# Nanobody designs against the ribosomal protein uL29

The target was the large ribosomal subunit protein uL29 from Chloroflexota, possibly one domain of it, and the binder was a nanobody. Both chains are numbered sequentially from the first residue shown.

Target, uL29: MKVREELKQLRELAPADLRQRLEEARQELFNLRFRHATRQLENTAELKKVRRRIARILTVLREKEGTS

Starting nanobody: QVQLVESGGGVVQPGRSLRLSCAASGSTILINVMGWYRQAPGKQRELVASIGIYISGTNYADSVKGRFTISRDNSKNTMYLQMNSLKPEDTAVYYCYANTRRVLDDGRRVKYDYWGQGTQVTVSS

Predicted complex (target, then binder):
């Protein structure tokens, strides 16, 4: 999914939903980093994608909460 | 609103392979799990394989473990089922499945299930 389309869809979500998705993405990043450190993960592209997803969720949360 | 479109079904001989594809469109960031179900004539629809979108993990029916592999294309909203060593008992209509989830402003959790139209897989000599 392209970055612009992902941000558009994230902006349609409630802050509570975004916070839950952020927590899940952080948990997934932890699991992927553990699998990588134990050599159970051979493709690091997933690490990059999860990091970028976390960053995009945080961007949208700051937009929604910074205008209060 | 999620739309699912399957492709890749067909008629093959036992021992051969097929690869099913499912393209998702619409509100795809809402998708939590994708998967494949199948239904043979006179039988209940059964889970074949599933894959978590945000929390990684795959699940397989015992009857297909070691023969079938579910995967995603990270650059597309497309899911695949690689079906190797096909047997006559794999004959069924295969359905792409997705569920979505959403948390509303009032805290309510909403889930929906979405199904493709199905693609026929027939394994016979």

The site was mostly helical: a stretch around E6, Q9, L10 and E12, a long run from P15 to R35, and K49, R53 and I57. M1, L13 and A14 lay in loops. Greasy residues sat among many charged ones, both acidic (E12, D17, E24, E28) and basic (R21, R35, K49, R53).

In the starting model, CDR1 lay over Q9 and L10, with I29 packed on both. In CDR2, Y54 packed on R53, I55 on E24, and S56 hydrogen bonded to E28. In CDR3, R101 formed a salt bridge with E24, while V103 packed on D17. Every complex and every ranking here was computed, by comparing how favourable the modelled interfaces looked; nothing was measured. Each design below was built on the incumbent, the best design so far.

1. L30I/R109T changed one residue in CDR1 and one in CDR3. L30 lay lightly against the target's L13 and R21, and R109 hydrogen bonded to Q20. The pair underperformed in silico, so the incumbent stayed. The model could no longer place the binder with confidence. Isoleucine is close to leucine in size and greasiness, and threonine is smaller than arginine and uncharged, so the loss of the Q20 bond may have mattered, but the two mutations were not separated.

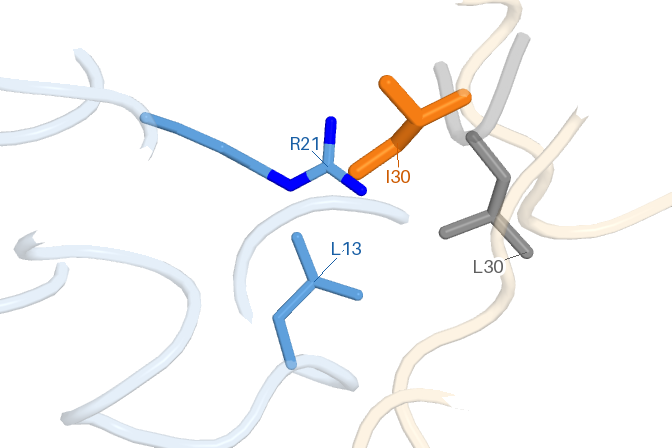
L30I laid onto the earlier design's pose, near target residues L13 and R21; the old side chain is gray, the new one orange and the target's residues blue. The close-ups each come from a single predicted structure, whose polar contacts are dashed; a bond that most other predictions lack is treated as absent in the text.

2. N99I replaced a polar CDR3 residue that had no steady contact with the target. Predicted binding was essentially unchanged, and the incumbent was kept. I99 made no steady contact either, although nearby V103 now also packed on A16. A side chain that does not reach the target would be expected to have little direct effect.

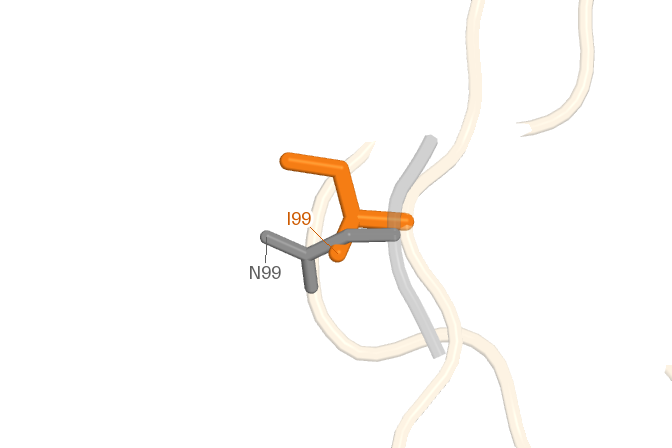
N99I in CDR3, with no target residue close enough to be drawn.

3. I29D altered the CDR1 residue that packed on Q9 and L10 and whose backbone hydrogen bonded to Q9 and R21. The design came out behind in the prediction and was not carried forward. No reliable placement remained from which to read new contacts. The likely reason is polarity: a charged aspartate is a poor replacement for a greasy side chain resting on L10.

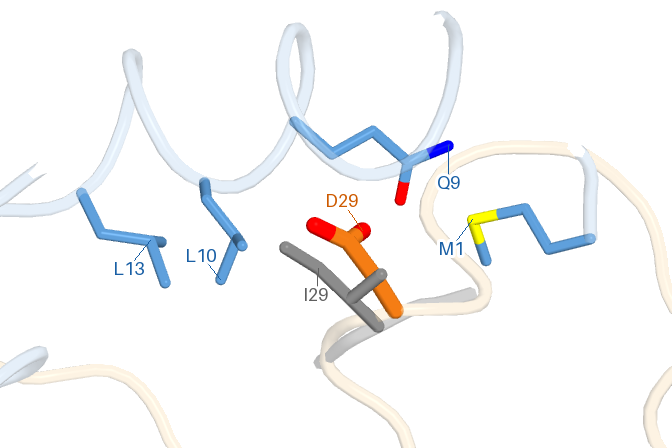
I29D laid onto the earlier design's pose, near target residues M1, Q9, L10 and L13.

4. S56T/R109T paired a CDR2 mutation with one in CDR3. S56 hydrogen bonded to E28 through both backbone and side chain, and R109 hydrogen bonded to Q20. This design outperformed the incumbent by a wide margin in silico and replaced it, carrying both mutations forward. T56 kept the E28 bonds, T109 had no steady contact, and V103 gained packing on A16. The bond to Q20 was evidently dispensable in this pairing, but the contacts do not show which mutation brought the gain.

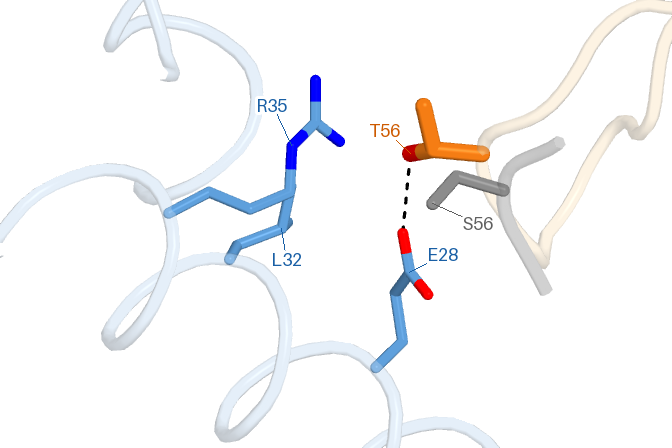
S56T in CDR2, near target residues E28, L32 and R35.

5. S27E/I29L made two changes in CDR1. S27 only brushed Q9, while I29 packed on Q9 and L10 and made backbone hydrogen bonds to Q9 and R21. Predicted binding was greatly reduced, and the incumbent stayed. The binder lost its well-defined placement. Leucine is still greasy, so the new negative charge at 27, in a region holding the target's E6 and E12, is one possible cause, though neither mutation was tested alone.

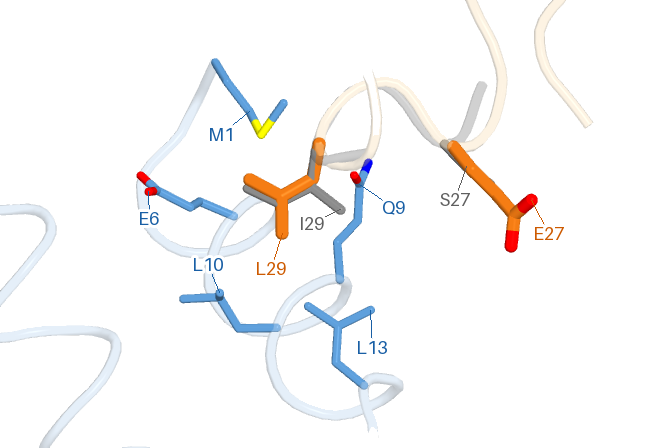
S27E and I29L in CDR1, near target residues M1, E6, Q9, L10 and L13.

6. I29N/R101Q touched CDR1 and CDR3. I29 had the contacts just described; R101 formed a salt bridge with E24 and a backbone hydrogen bond to R21, despite the like charge of R21 nearby. The design came out far behind in the prediction and was dropped. Again the modelled pose was too uncertain to interpret. Both replacements are polar and neutral, so greasy packing at 29 and the charge pairing at 101 were probably both weakened; their shares are unknown.

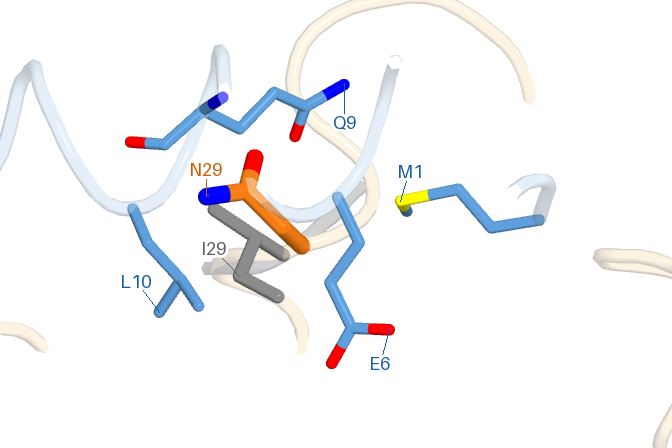
I29N laid onto the earlier design's pose, near target residues M1, E6, Q9 and L10.

7. Y54W/D113I combined a CDR2 mutation with one in CDR3. Y54 packed on R53 and made a backbone hydrogen bond to it; D113 had no steady contact. The pair came out ahead in the prediction and became the incumbent, with both mutations retained. W54 packed on R21, R53 and I57, while I113 still touched nothing steadily. Elsewhere, I29 packed on L13, and L30 (through its backbone) and N32 hydrogen bonded to R21. Tryptophan's larger aromatic surface plausibly explains the broader packing, but a contribution from D113I cannot be excluded.

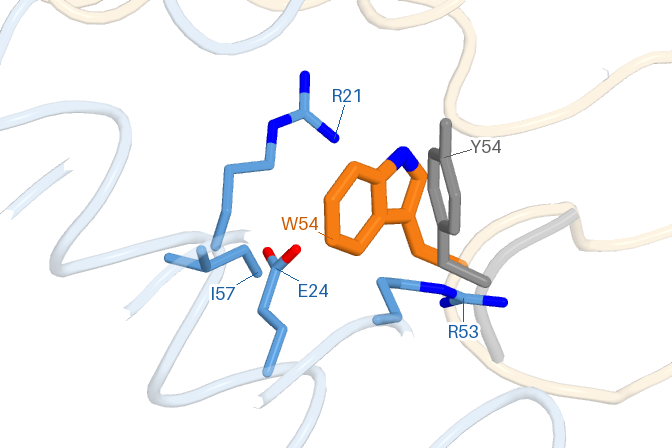
Y54W in CDR2, near target residues R21, E24, R53 and I57.

8. T56S returned position 56 to the serine of the starting design. T56 hydrogen bonded to E28 through backbone and side chain. Predicted binding was improved, and S56 entered the incumbent. Its listed contacts were the same as those of threonine, so they do not explain the gain; serine's smaller size may simply fit better. The result also hints that R109T, rather than S56T, helped in design 4, although the surroundings had changed since then.

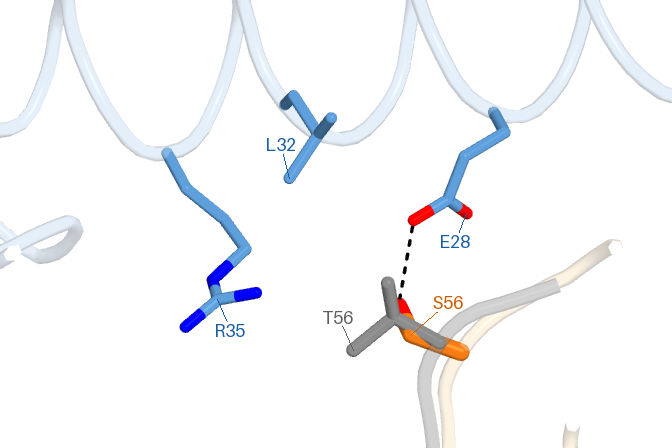
T56S in CDR2, near target residues E28, L32 and R35.

9. R101S/V103R changed two CDR3 residues. R101 now formed salt bridges with D17 and E24, packed on R21 and made a backbone hydrogen bond to it. V103 packed on A16 and D17, with a backbone hydrogen bond to D17. The design underperformed heavily in silico and was not kept. S101 retained only the backbone bond to R21, R103 reproduced valine's contacts, and L30 lost its backbone bond to R21. Serine has no charge to pair with D17 and E24, the likeliest source of the loss, though V103R was not tested alone.

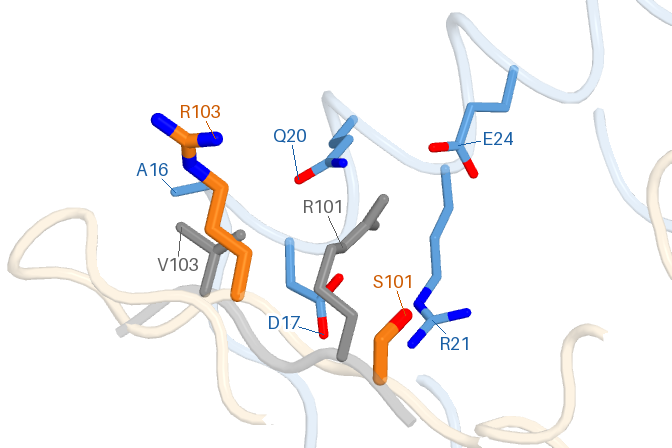
R101S and V103R in CDR3, near target residues A16, D17, Q20, R21 and E24.

10. G26P/I55L joined CDR1 and CDR2 mutations. G26 made a backbone hydrogen bond to Q9, and I55 packed on E24. Predicted binding fell sharply, leaving the incumbent in place. The model gave no dependable pose. Leucine resembles isoleucine, whereas proline is bulkier and stiffer than glycine, so G26P is the more suspect change, but this remains a guess.

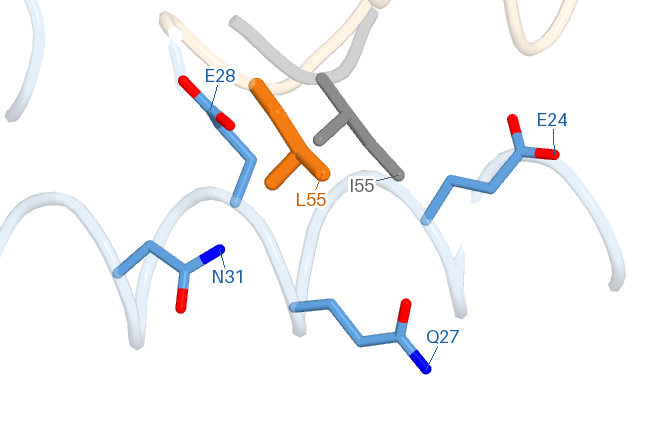
I55L in CDR2, near target residues E24, Q27, E28 and N31.

11. S27R/R102F swapped a small CDR1 residue and a charged CDR3 one. S27 grazed Q9; R102 lay lightly against E12, L13 and D17. The pair came out far behind in the prediction, and the incumbent stood. R27 formed a salt bridge with E12, but F102 only skimmed D17 and R21. The R21 bonds of L30 and N32 disappeared, as did the R101 salt bridge with D17, while I29 gained a backbone bond to R21. One new charge pair evidently did not offset the rest; losing arginine's positive charge at 102, near acidic residues, may have contributed.

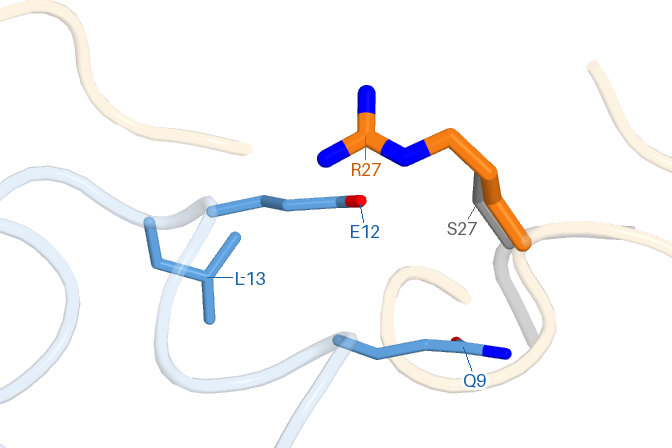
S27R in CDR1, near target residues Q9, E12 and L13.

12. N32D/I55T paired CDR1 with CDR2. N32 hydrogen bonded to R21, and I55 packed on E24. In silico the design underperformed by a large margin, so neither mutation was adopted. D32 merely approached R21 and T55 merely approached E28. L30 lost its backbone bond to R21, and W54 its packing on R21 and I57. Aspartate's charge should have suited R21, so charge alone does not explain the result; threonine's smaller, more polar side chain may have weakened the packing at 55.

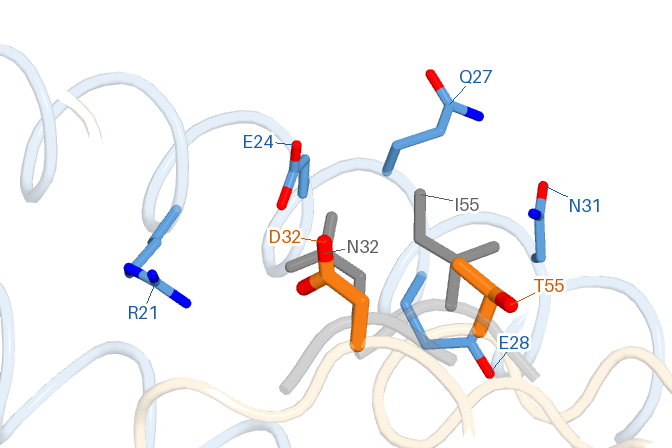
N32D and I55T, near target residues R21, E24, Q27, E28 and N31.

13. I55M/L104W placed a longer side chain in CDR2 and a larger one in CDR3. I55 packed on E24, and L104 lightly touched A14 and A16. Predicted binding was reduced, and the incumbent remained. M55 actually packed on more of the target (E24, Q27 and E28), while W104 kept the same light touches. The contacts therefore do not explain the loss; the bulk of tryptophan is one possibility.

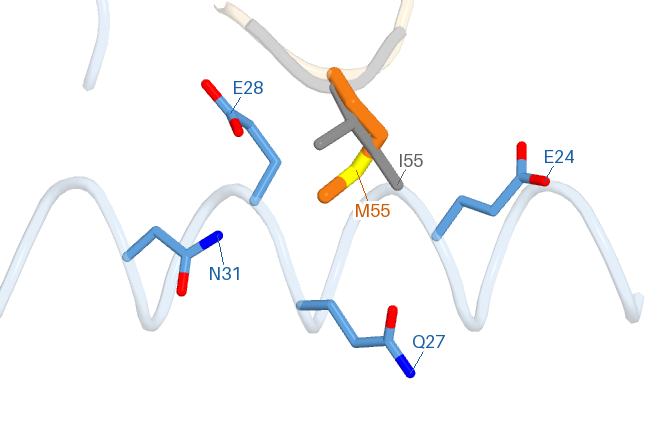
I55M in CDR2, near target residues E24, Q27, E28 and N31.

14. T28I/W54F altered CDR1 and CDR2. T28 made a backbone hydrogen bond to Q9, and W54 packed on R21, R53 and I57. The design came out far behind in the prediction and was set aside. I28 kept its bond and packed on M1, but F54 packed on R53 alone. I29 gained a backbone bond to R21, while L30 and N32 lost theirs to that residue and I55 no longer packed on E24. Phenylalanine's smaller aromatic surface probably covered too little.

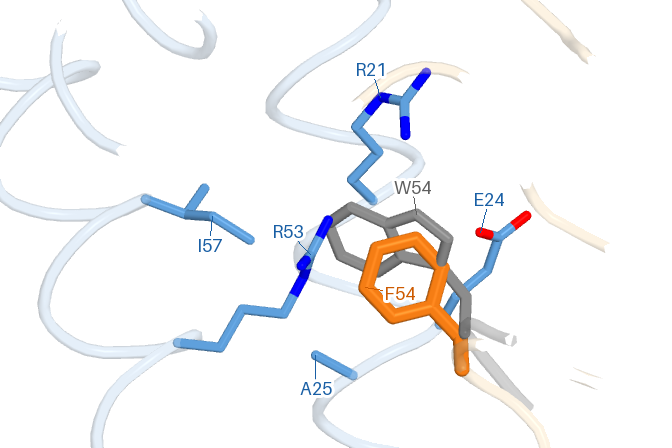
W54F in CDR2, near target residues R21, E24, A25, R53 and I57.

15. T28W/W54E revisited the same two positions, with the same contacts at stake: the backbone bond to Q9 and the packing on R21, R53 and I57. Predicted binding was again much reduced, and the incumbent held. No trustworthy pose emerged. Glutamate could in principle attract R21 and R53, so the loss suggests that aromatic bulk matters more than charge at 54, with the caveat that T28W came along.

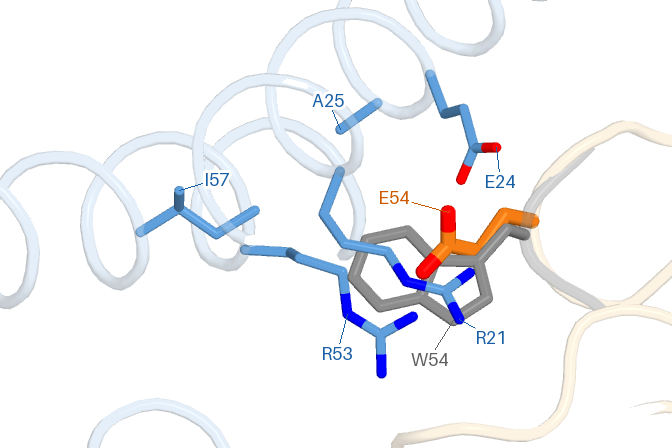
W54E laid onto the earlier design's pose, near target residues R21, E24, A25, R53 and I57.

16. S27G/S56Q changed CDR1 and CDR2. S27 brushed Q9, and S56 hydrogen bonded to E28 through backbone and side chain. The design fell far short of the incumbent in silico and was rejected. G27 still brushed Q9. Q56 kept the backbone bond and packed on E28, and W54 gained a backbone bond to R53, but G26 lost its bond to Q9, and L30 and N32 theirs to R21. Glutamine's larger size may have disturbed the fit at 56.

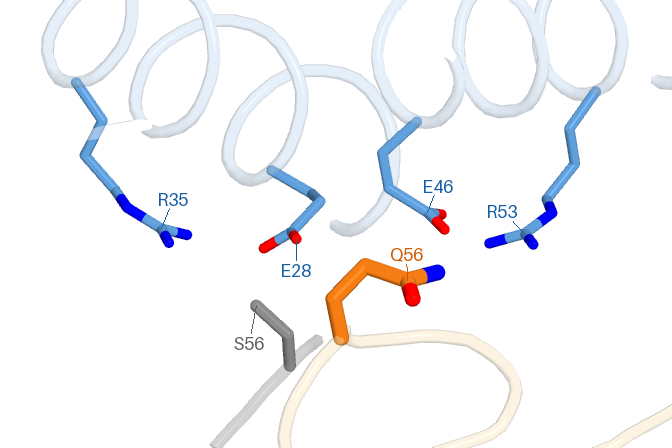
S56Q in CDR2, near target residues E28, R35, E46 and R53.

The best design overall was the one reached in design 8. It differed from the start by Y54W, R109T and D113I, and its predicted binding was far better.

Final nanobody: QVQLVESGGGVVQPGRSLRLSCAASGSTILINVMGWYRQAPGKQRELVASIGIWISGTNYADSVKGRFTISRDNSKNTMYLQMNSLKPEDTAVYYCYANTRRVLDDGRTVKYIYWGQGTQVTVSS

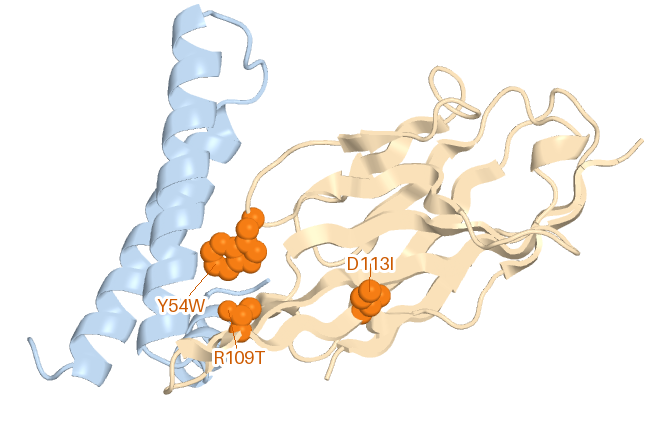
The whole final complex, target pale blue and binder pale orange, with the side chains that differ from the start as orange spheres.

**What this target wants from a binder**

The predictions favored a broad aromatic side chain at 54, where tryptophan covered R21, R53 and I57; phenylalanine and glutamate both appeared in losing pairs. At 29 they favored isoleucine, packed on Q9, L10 and L13. Aspartate lost there on its own, and asparagine and leucine lost in company. Position 101 appeared to need arginine's positive charge, set between the acidic D17 and E24, since neutral glutamine and serine both came with large losses.

At 56, a small hydroxyl residue suited E28: serine beat threonine in a direct comparison, and glutamine lost alongside S27G. Isoleucine at 55 was never bettered, though each alternative was tried with a partner. G26, T28 and L30 contributed backbone bonds and N32 a hydrogen bond to R21; every change tried at these positions was in a losing pair, so leaving them alone is the cautious choice. Position 109 did not need its arginine, and residue 99 tolerated a change with little effect.

What the predictions advised against was polarity or charge at 29, loss of the positive charge at 101, and trading the tryptophan at 54 for something smaller or charged. Extra contacts were no guarantee either: a new salt bridge at 27 and wider packing at 55 both appeared in designs that lost.